The target is a cupin domain-containing protein from Micrococcales.

Target sequence: MNIEPVLPTTKNPPERFAGDVWLDPIAMPHEEGQTMVVATVRFAPGARTAWHSHEYGQYLRVTQGIGRFGTRDGKIIEVHPGQTLYTPPGEEHWHAAAPGCFMEHIAMLQNGEDPSTLQRARHPRLRPRREGHGSP

Starting nanobody, numbered sequentially along the chain: QVQLQESGGGLVQAGGSLRLSCAVSGITVEDGFIYWYRQAPGKQRELVAIIIAEDYTKYADSAKGRFTISRDNTKNTVYLQMDNLKPEDTAVYYCNAFNVMFSYWGQGTQVTVSS

Backbone model:
């Protein structure tokens, strides 16, 4: 057994995120047959992901701040520190910090997504972020 | 926009060499988690090699001693040098840049090793 190397914090590209989001890797596949992926994801106030899904689903545990998570049917769930959200395989969703809040969650998933599926993800259409400047 | 473009595949005789390239735009390979995978027809995709920050590298048992992963940060490109190629190395080779929430893949490059 070894202490793993220190992995750098990365900032996500703007095509998949609005605002500032940072990732701190915890576990990544590095042996044959491994698929486990774990990271801390940190959202600045007003930050959000694009719409996306995961072929094998995803667990999201909020550790600090207040999270908002939405699905295509317009449902929005507010999640607080110590709570875990499960997103089933194929369910499109987005992650965001609640209005006026930062948010941090751990993401836990499996790597193994089909390349064509991941390339079709879009920016999130958050209520009220998506419609914030569209009101007359 | 994050894009990965593999190149350098082709037909080669057993014992030969190929160098694959993965040109990356939209993210930086210097800080990235870059993987080479391959998939032969009818088989599951398998890991070949990994390069991550500070040049941490790992190889599948089938690649050890024959393949070398490297990067050129000035060109934002990752390479897979494949030496002493065998027919069982025949596959489509994919590069994968991974940021925990999103996995980015190229379209693949075909490598065919004839006996």

All structures and binding effects here are predictions from evaluating modelled interfaces, and none has been measured.

We begin with Y56F/M101F in the nanobody, which is predicted to leave affinity about the same. In CDR2, F56 keeps the target's P5 and adds L7. In CDR3, position 101 trades target residues F17, T49 and H95 for L23, H54, A107 and L109, keeping V41. The starting design remains our template, the best design so far.

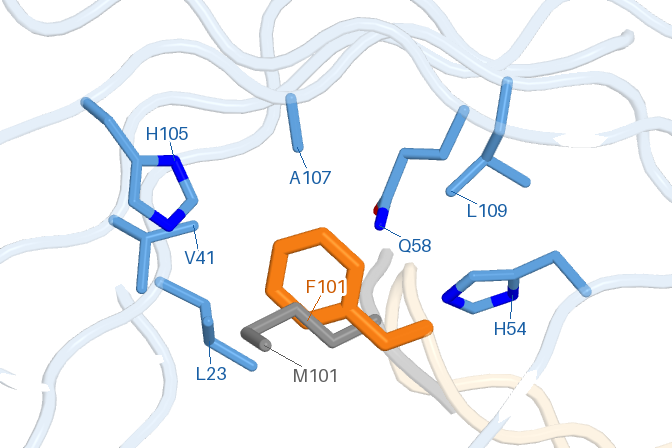
M101F near target L23, V41, A107 and L109, with the old side chain gray, the new one orange and target residues blue. Only one of the repeated predictions is pictured each time, with dashes for its possible hydrogen bonds; the text goes by what most predictions agree on, which may be fewer bonds.

I27E/Y35F/I52L/Y56D is also expected to make little difference. Positions 27 and 52 keep their target partners, P13 and L7, while F35 settles against M28 and D56 moves from P5 to P8. The pose shifts and packing on the target's H30 is lost, so gains and losses may cancel.

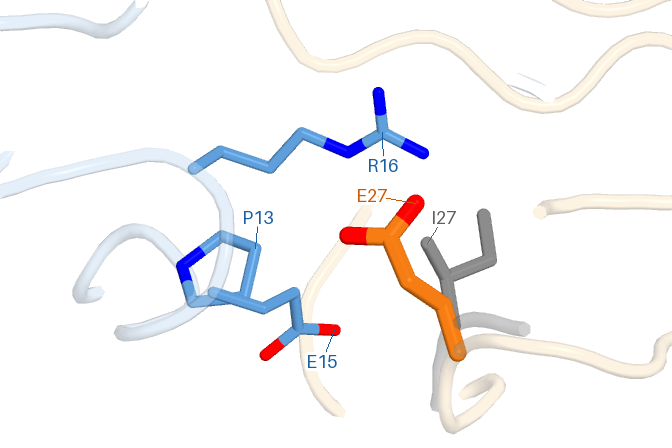
I27E near target P13, E15 and R16, with the old binder laid onto the new pose.

With F98Y/M101Y, the predicted stability of the complex holds steady. Y98 lies on the target's M28, V37 and N111, as phenylalanine did. Y101 hydrogen bonds to the target's H95 and H105, but burying a hydroxyl means stripping off its water, which may offset the gain.

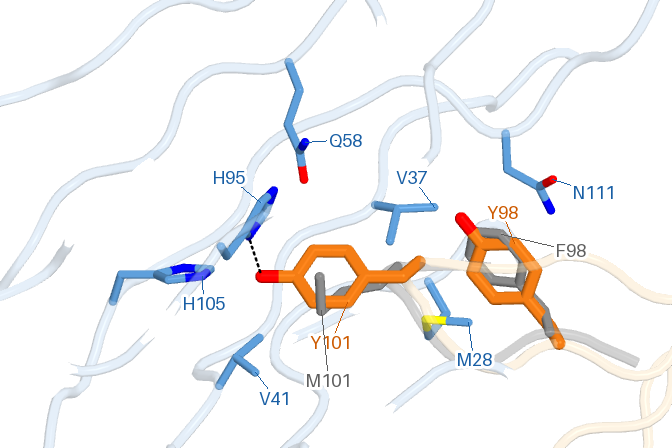
M101Y and F98Y with target M28, V37, H95, H105 and N111.

A53S/S103Q has no appreciable predicted effect on affinity. The longer Q103 reaches a hydrogen bond with the target's N111, while position 53 loosens its hold on the target's P8. The template is still the starting design.

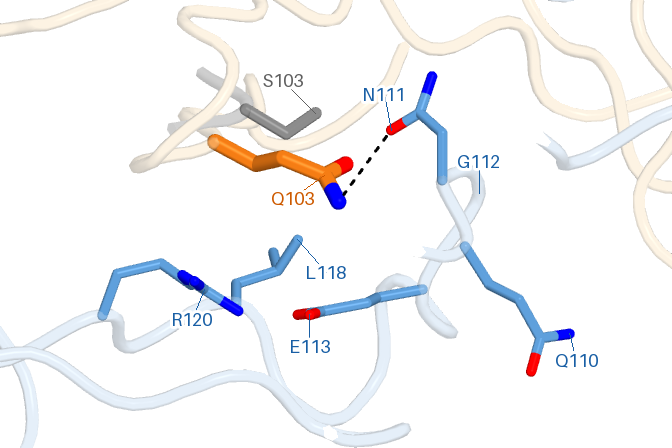
S103Q beside target Q110, N111 and G112.

A53T/F98R is predicted to stabilize the complex. T53 has no lasting contact. R98 gives up the target's V37, stays on M28 and hydrogen bonds to N111, so a long chain with a polar tip may suit this partly polar spot. The pose also shifts, exchanging hydrogen bonds elsewhere, so neither mutation can claim the gain alone. This becomes the template.

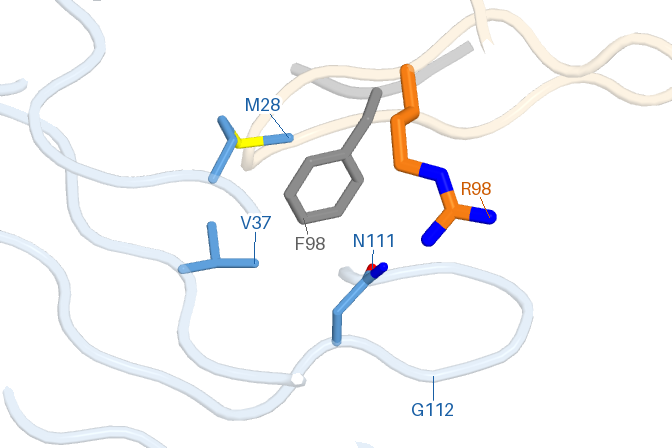
F98R with target M28, V37 and N111.

Next, Y56N/K58T/M101Q/S103K is expected to reduce affinity. In the template, Y56 rests on the target's P5 and L7, K58 on H30, and M101 on F17 and L23. Shorter or more polar replacements plausibly weaken that packing, but the variant cannot be placed reliably, so its contacts are unknown.

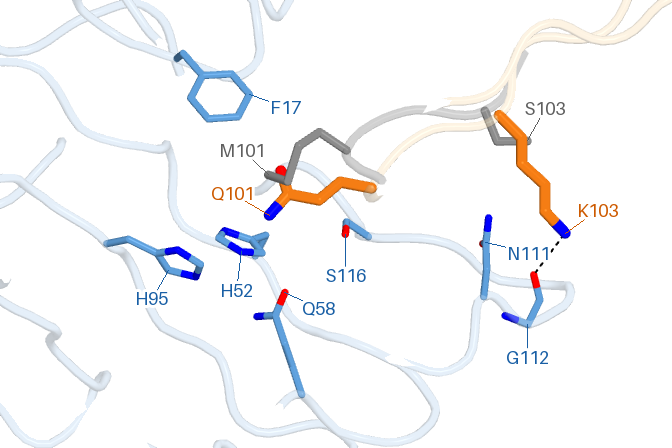
M101Q and S103K with target F17, H52, H95 and N111.

Y35R/I52E is predicted to destabilize the complex severely. Again the placement is uncertain. The template's I52 packs against the target's L7, and Y35 grazes M28 and P29, so the likely problem is putting charges beside nonpolar groups. We keep the template.

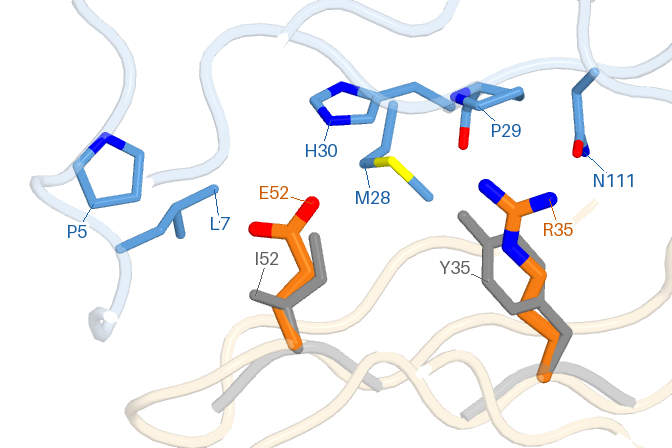
I52E and Y35R near target L7, M28 and P29, with the variant laid onto the earlier design's pose.

I52L/M101F is expected to enhance affinity greatly. L52 stays on the target's L7. Where methionine touched F17 and L23, the F101 ring now sits among the target's L23, V37, A39, V41, A107 and L109, a hydrophobic patch on its strands. The pose shifts, and the nanobody's K58 gains a hydrogen bond to H30. Covering that patch probably helps, but both mutations appeared earlier in neutral variants, so the benefit seems to depend on their pairing or on the template. We carry both forward.

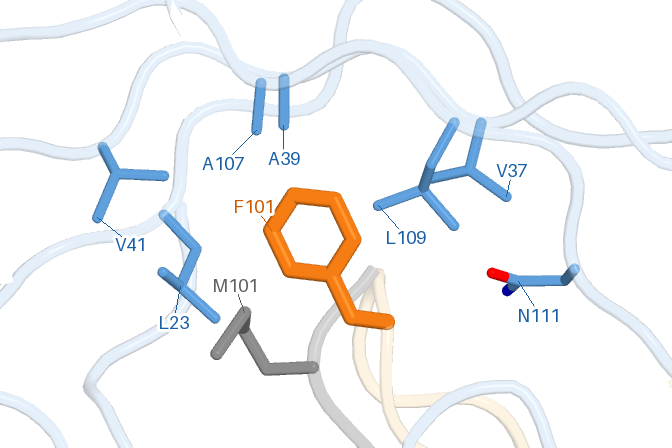
M101F among target L23, V37, A39, V41, A107 and L109.

For Y35D/N99H/F102Y/Y104R, the prediction is a large loss of affinity. D35 loses tyrosine's packing and backbone hydrogen bond at the target's P29, H99 drops a hydrogen bond to T10, and Y102 leaves F17. R104 forms a salt bridge with the target's D114 but also approaches the like charge of R16. Any of these changes could contribute.

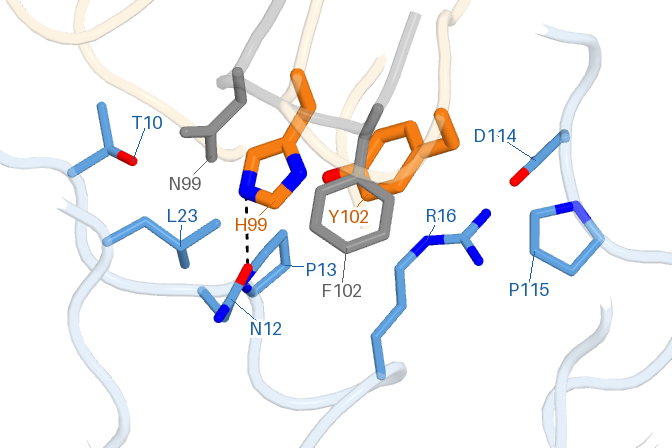
F102Y and N99H with target T10, P13, R16 and L23.

D31L/Y35F is predicted to destabilize the complex strongly. L31 only brushes the target's T10 and K11. Without its hydroxyl, F35 cannot hydrogen bond to the target's P29 backbone and lies on M28 instead. The pose shifts, and framework L47 loses the target's E32. Y35F was tolerated in an earlier variant whose template lacked the P29 bond, so the hydroxyl may matter specifically in this pose.

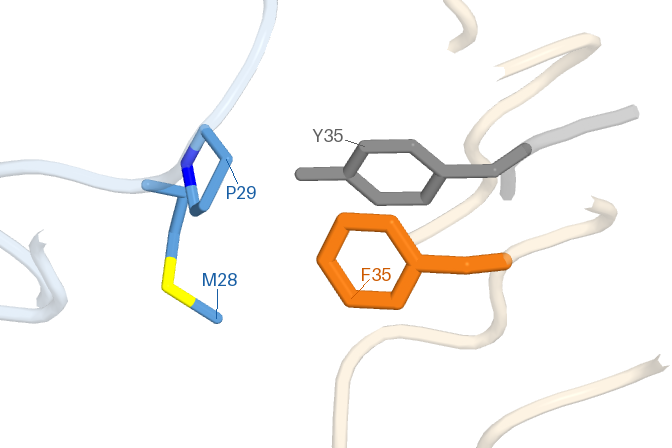
Y35F beside target M28 and P29.

With I50Q/F101L, expected affinity falls sharply. Q50 scarcely reaches the target's H30, which isoleucine packed against. L101 leaves most of the hydrophobic patch for the target's F17 and L23, much where methionine was, and the pose moves. Leucine is hydrophobic too, so size and shape may count here, though Q50 could share the blame.

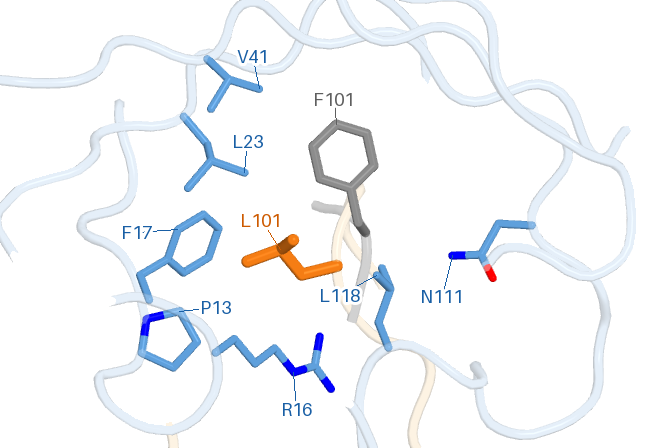
F101L with target R16, F17, L23 and V41.

Y56F/S103P is expected to enhance affinity. F56 keeps tyrosine's packing on the target's P5 and H30, and P103 makes only glancing contact. The gains appear nearby: L52 reaches H30, K58 hydrogen bonds to its backbone, and the F101 backbone bonds to the target's N111. Proline may steady CDR3, although its effect is not isolated. This is our new template.

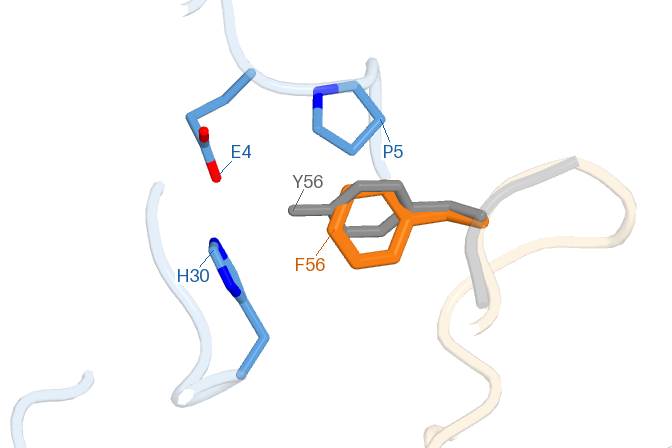
Y56F with target E4, P5 and H30.

D31T/G32A/R98K/F102W is predicted to stabilize the complex further. The larger ring of W102 keeps the target's P13, R16 and F17 and extends to L23, a plausible source of the gain. T31 packs on the target's P8 where aspartate met T10, K98 stays on M28, and A32 has no consistent partner. All four pass into the template.

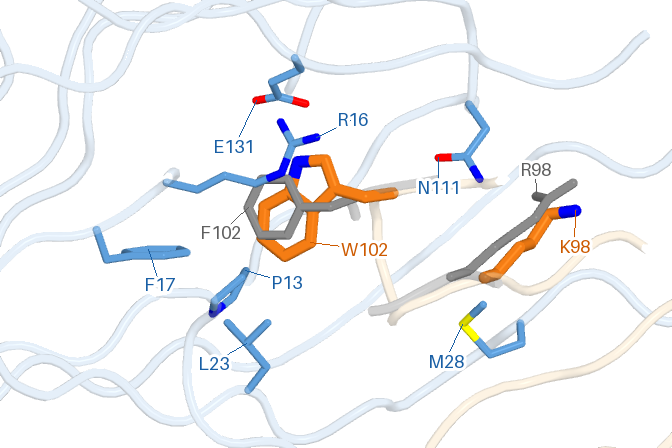
F102W and R98K with target P13, R16, F17, L23 and M28.

K98R/P103I is expected to lower affinity. R98 adds a hydrogen bond to the target's N111, and I103, like proline, hardly meets the target. However, F101 yields the target's V37 and A39 to its neighbour V100. Arginine at 98 served well in earlier templates, so losing proline's restraint on the loop is a tempting, unproven explanation.

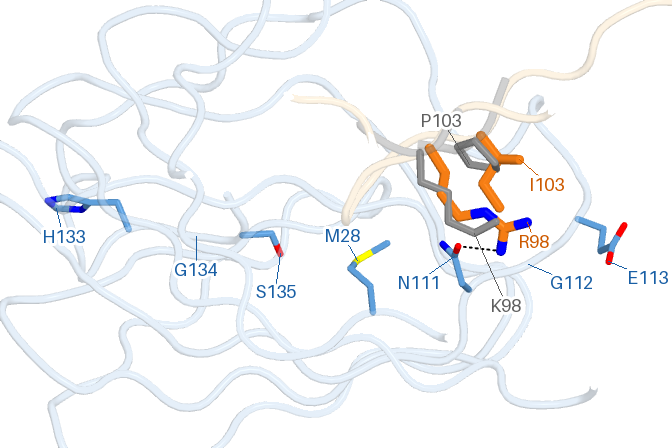
P103I and K98R with target M28, N111, G112 and E113.

The prediction for F56L/K58R is a less stable complex. L56 keeps the target's P5 but loses H30. R58 preserves the packing on H30 and the salt bridge with the target's E31, yet lacks lysine's hydrogen bonds to the H30 side chain and backbone. Keeping the positive charge is apparently not enough to hold this loop as well.

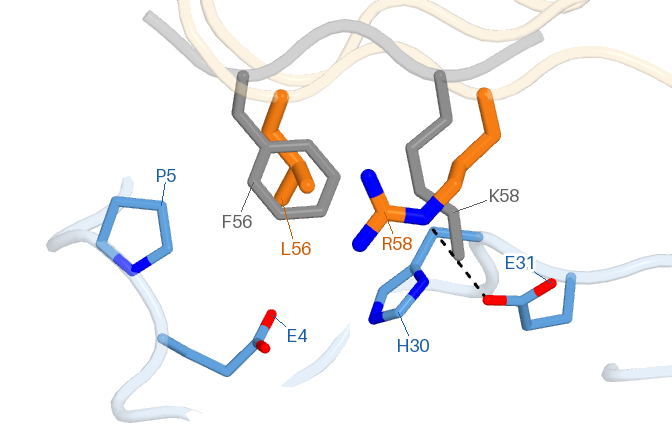
K58R and F56L with target P5, H30 and E31.

F101I/W102D is predicted to reduce affinity. I101 retains only the target's L109 from the ring's packing partners, and adds L23. D102 gains a salt bridge with the target's R16 and hydrogen bonds to S116, but abandons P13, F17 and L23. The new polar contacts seem not to repay the loss of both aromatic rings.

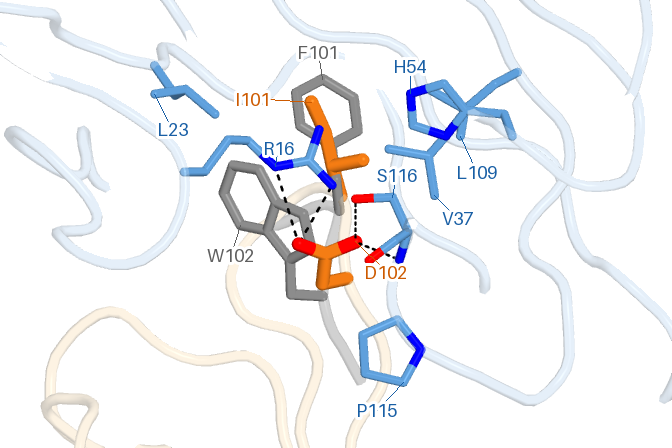
F101I and W102D with target R16, L23, L109 and S116.

L52M/K58H is expected to destabilize the complex. M52 matches leucine's contacts with the target's L7, M28 and H30. The shorter, mostly neutral H58 keeps a hydrogen bond to the H30 backbone but loses the rest of that grip and the E31 salt bridge, making it the likelier cause.

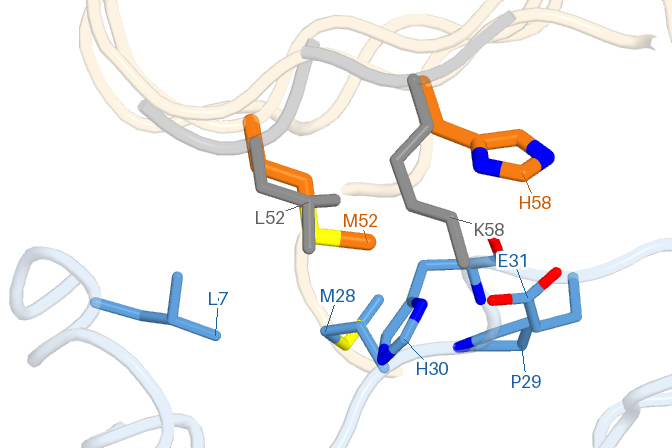
L52M and K58H with target L7, M28, H30 and E31.

W102I/Y104R is predicted to weaken binding. Of tryptophan's target partners, I102 keeps only R16. R104 puts a positive charge near that same arginine, where tyrosine made slight contact. Lost packing and repulsion could both be at work, and the template stands.

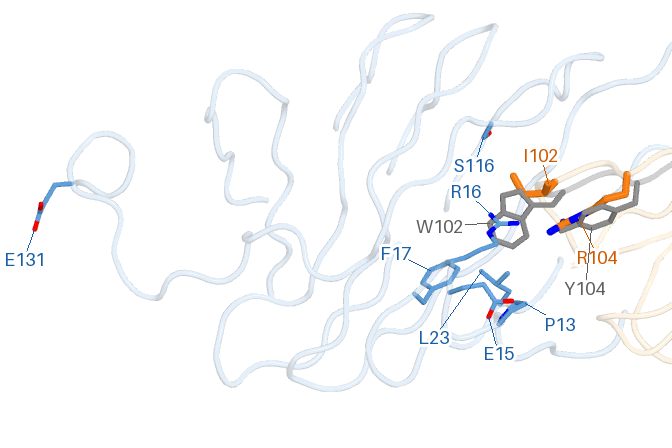
W102I and Y104R with target P13, R16, F17 and L23.

The best design overall is therefore the template that came from D31T/G32A/R98K/F102W. Relative to the start it carries D31T/G32A/I52L/A53T/Y56F/F98K/M101F/F102W/S103P. Its interface is modelled with confidence, and its affinity is expected to be much higher.

Final sequence: QVQLQESGGGLVQAGGSLRLSCAVSGITVETAFIYWYRQAPGKQRELVAIILTEDFTKYADSAKGRFTISRDNTKNTVYLQMDNLKPEDTAVYYCNAKNVFWPYWGQGTQVTVSS

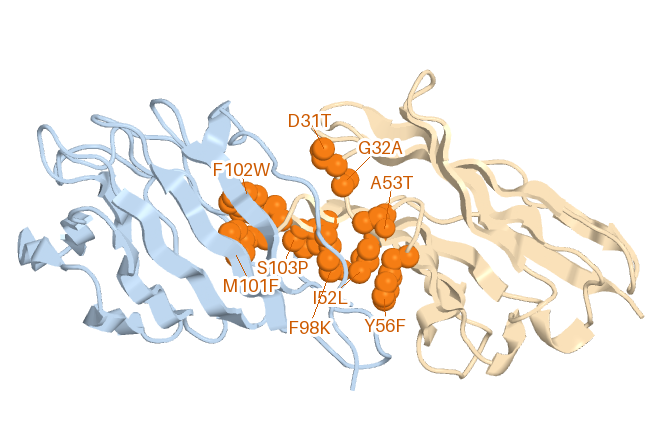
The final complex, with the target pale blue, the nanobody pale orange and side chains that differ from the start as orange spheres.

So what does this target want? With the caution that these mutations always came in groups, the predictions favor aromatic bulk in CDR3: phenylalanine at 101 on the target's V37, A39, V41, A107 and L109, and tryptophan at 102 across P13, R16, F17 and L23. These are supported by V100 on the target's L23 and P25, a long basic side chain at 98 over M28, and proline at 103.

Around the target's P5 to P8 and M28 to E32, they favor nonpolar packing from the nanobody's F33, I50, L52 and F56. Polar groups are favored where they have specific partners: the nanobody's Y35 hydroxyl with the P29 backbone, its L47 backbone with E32, and its K58 with H30 and E31.

The predictions argue against charges at 35 or 52, arginine at 104 beside the target's R16, replacing lysine at 58, and shrinking the rings at 101 and 102, even in exchange for a salt bridge.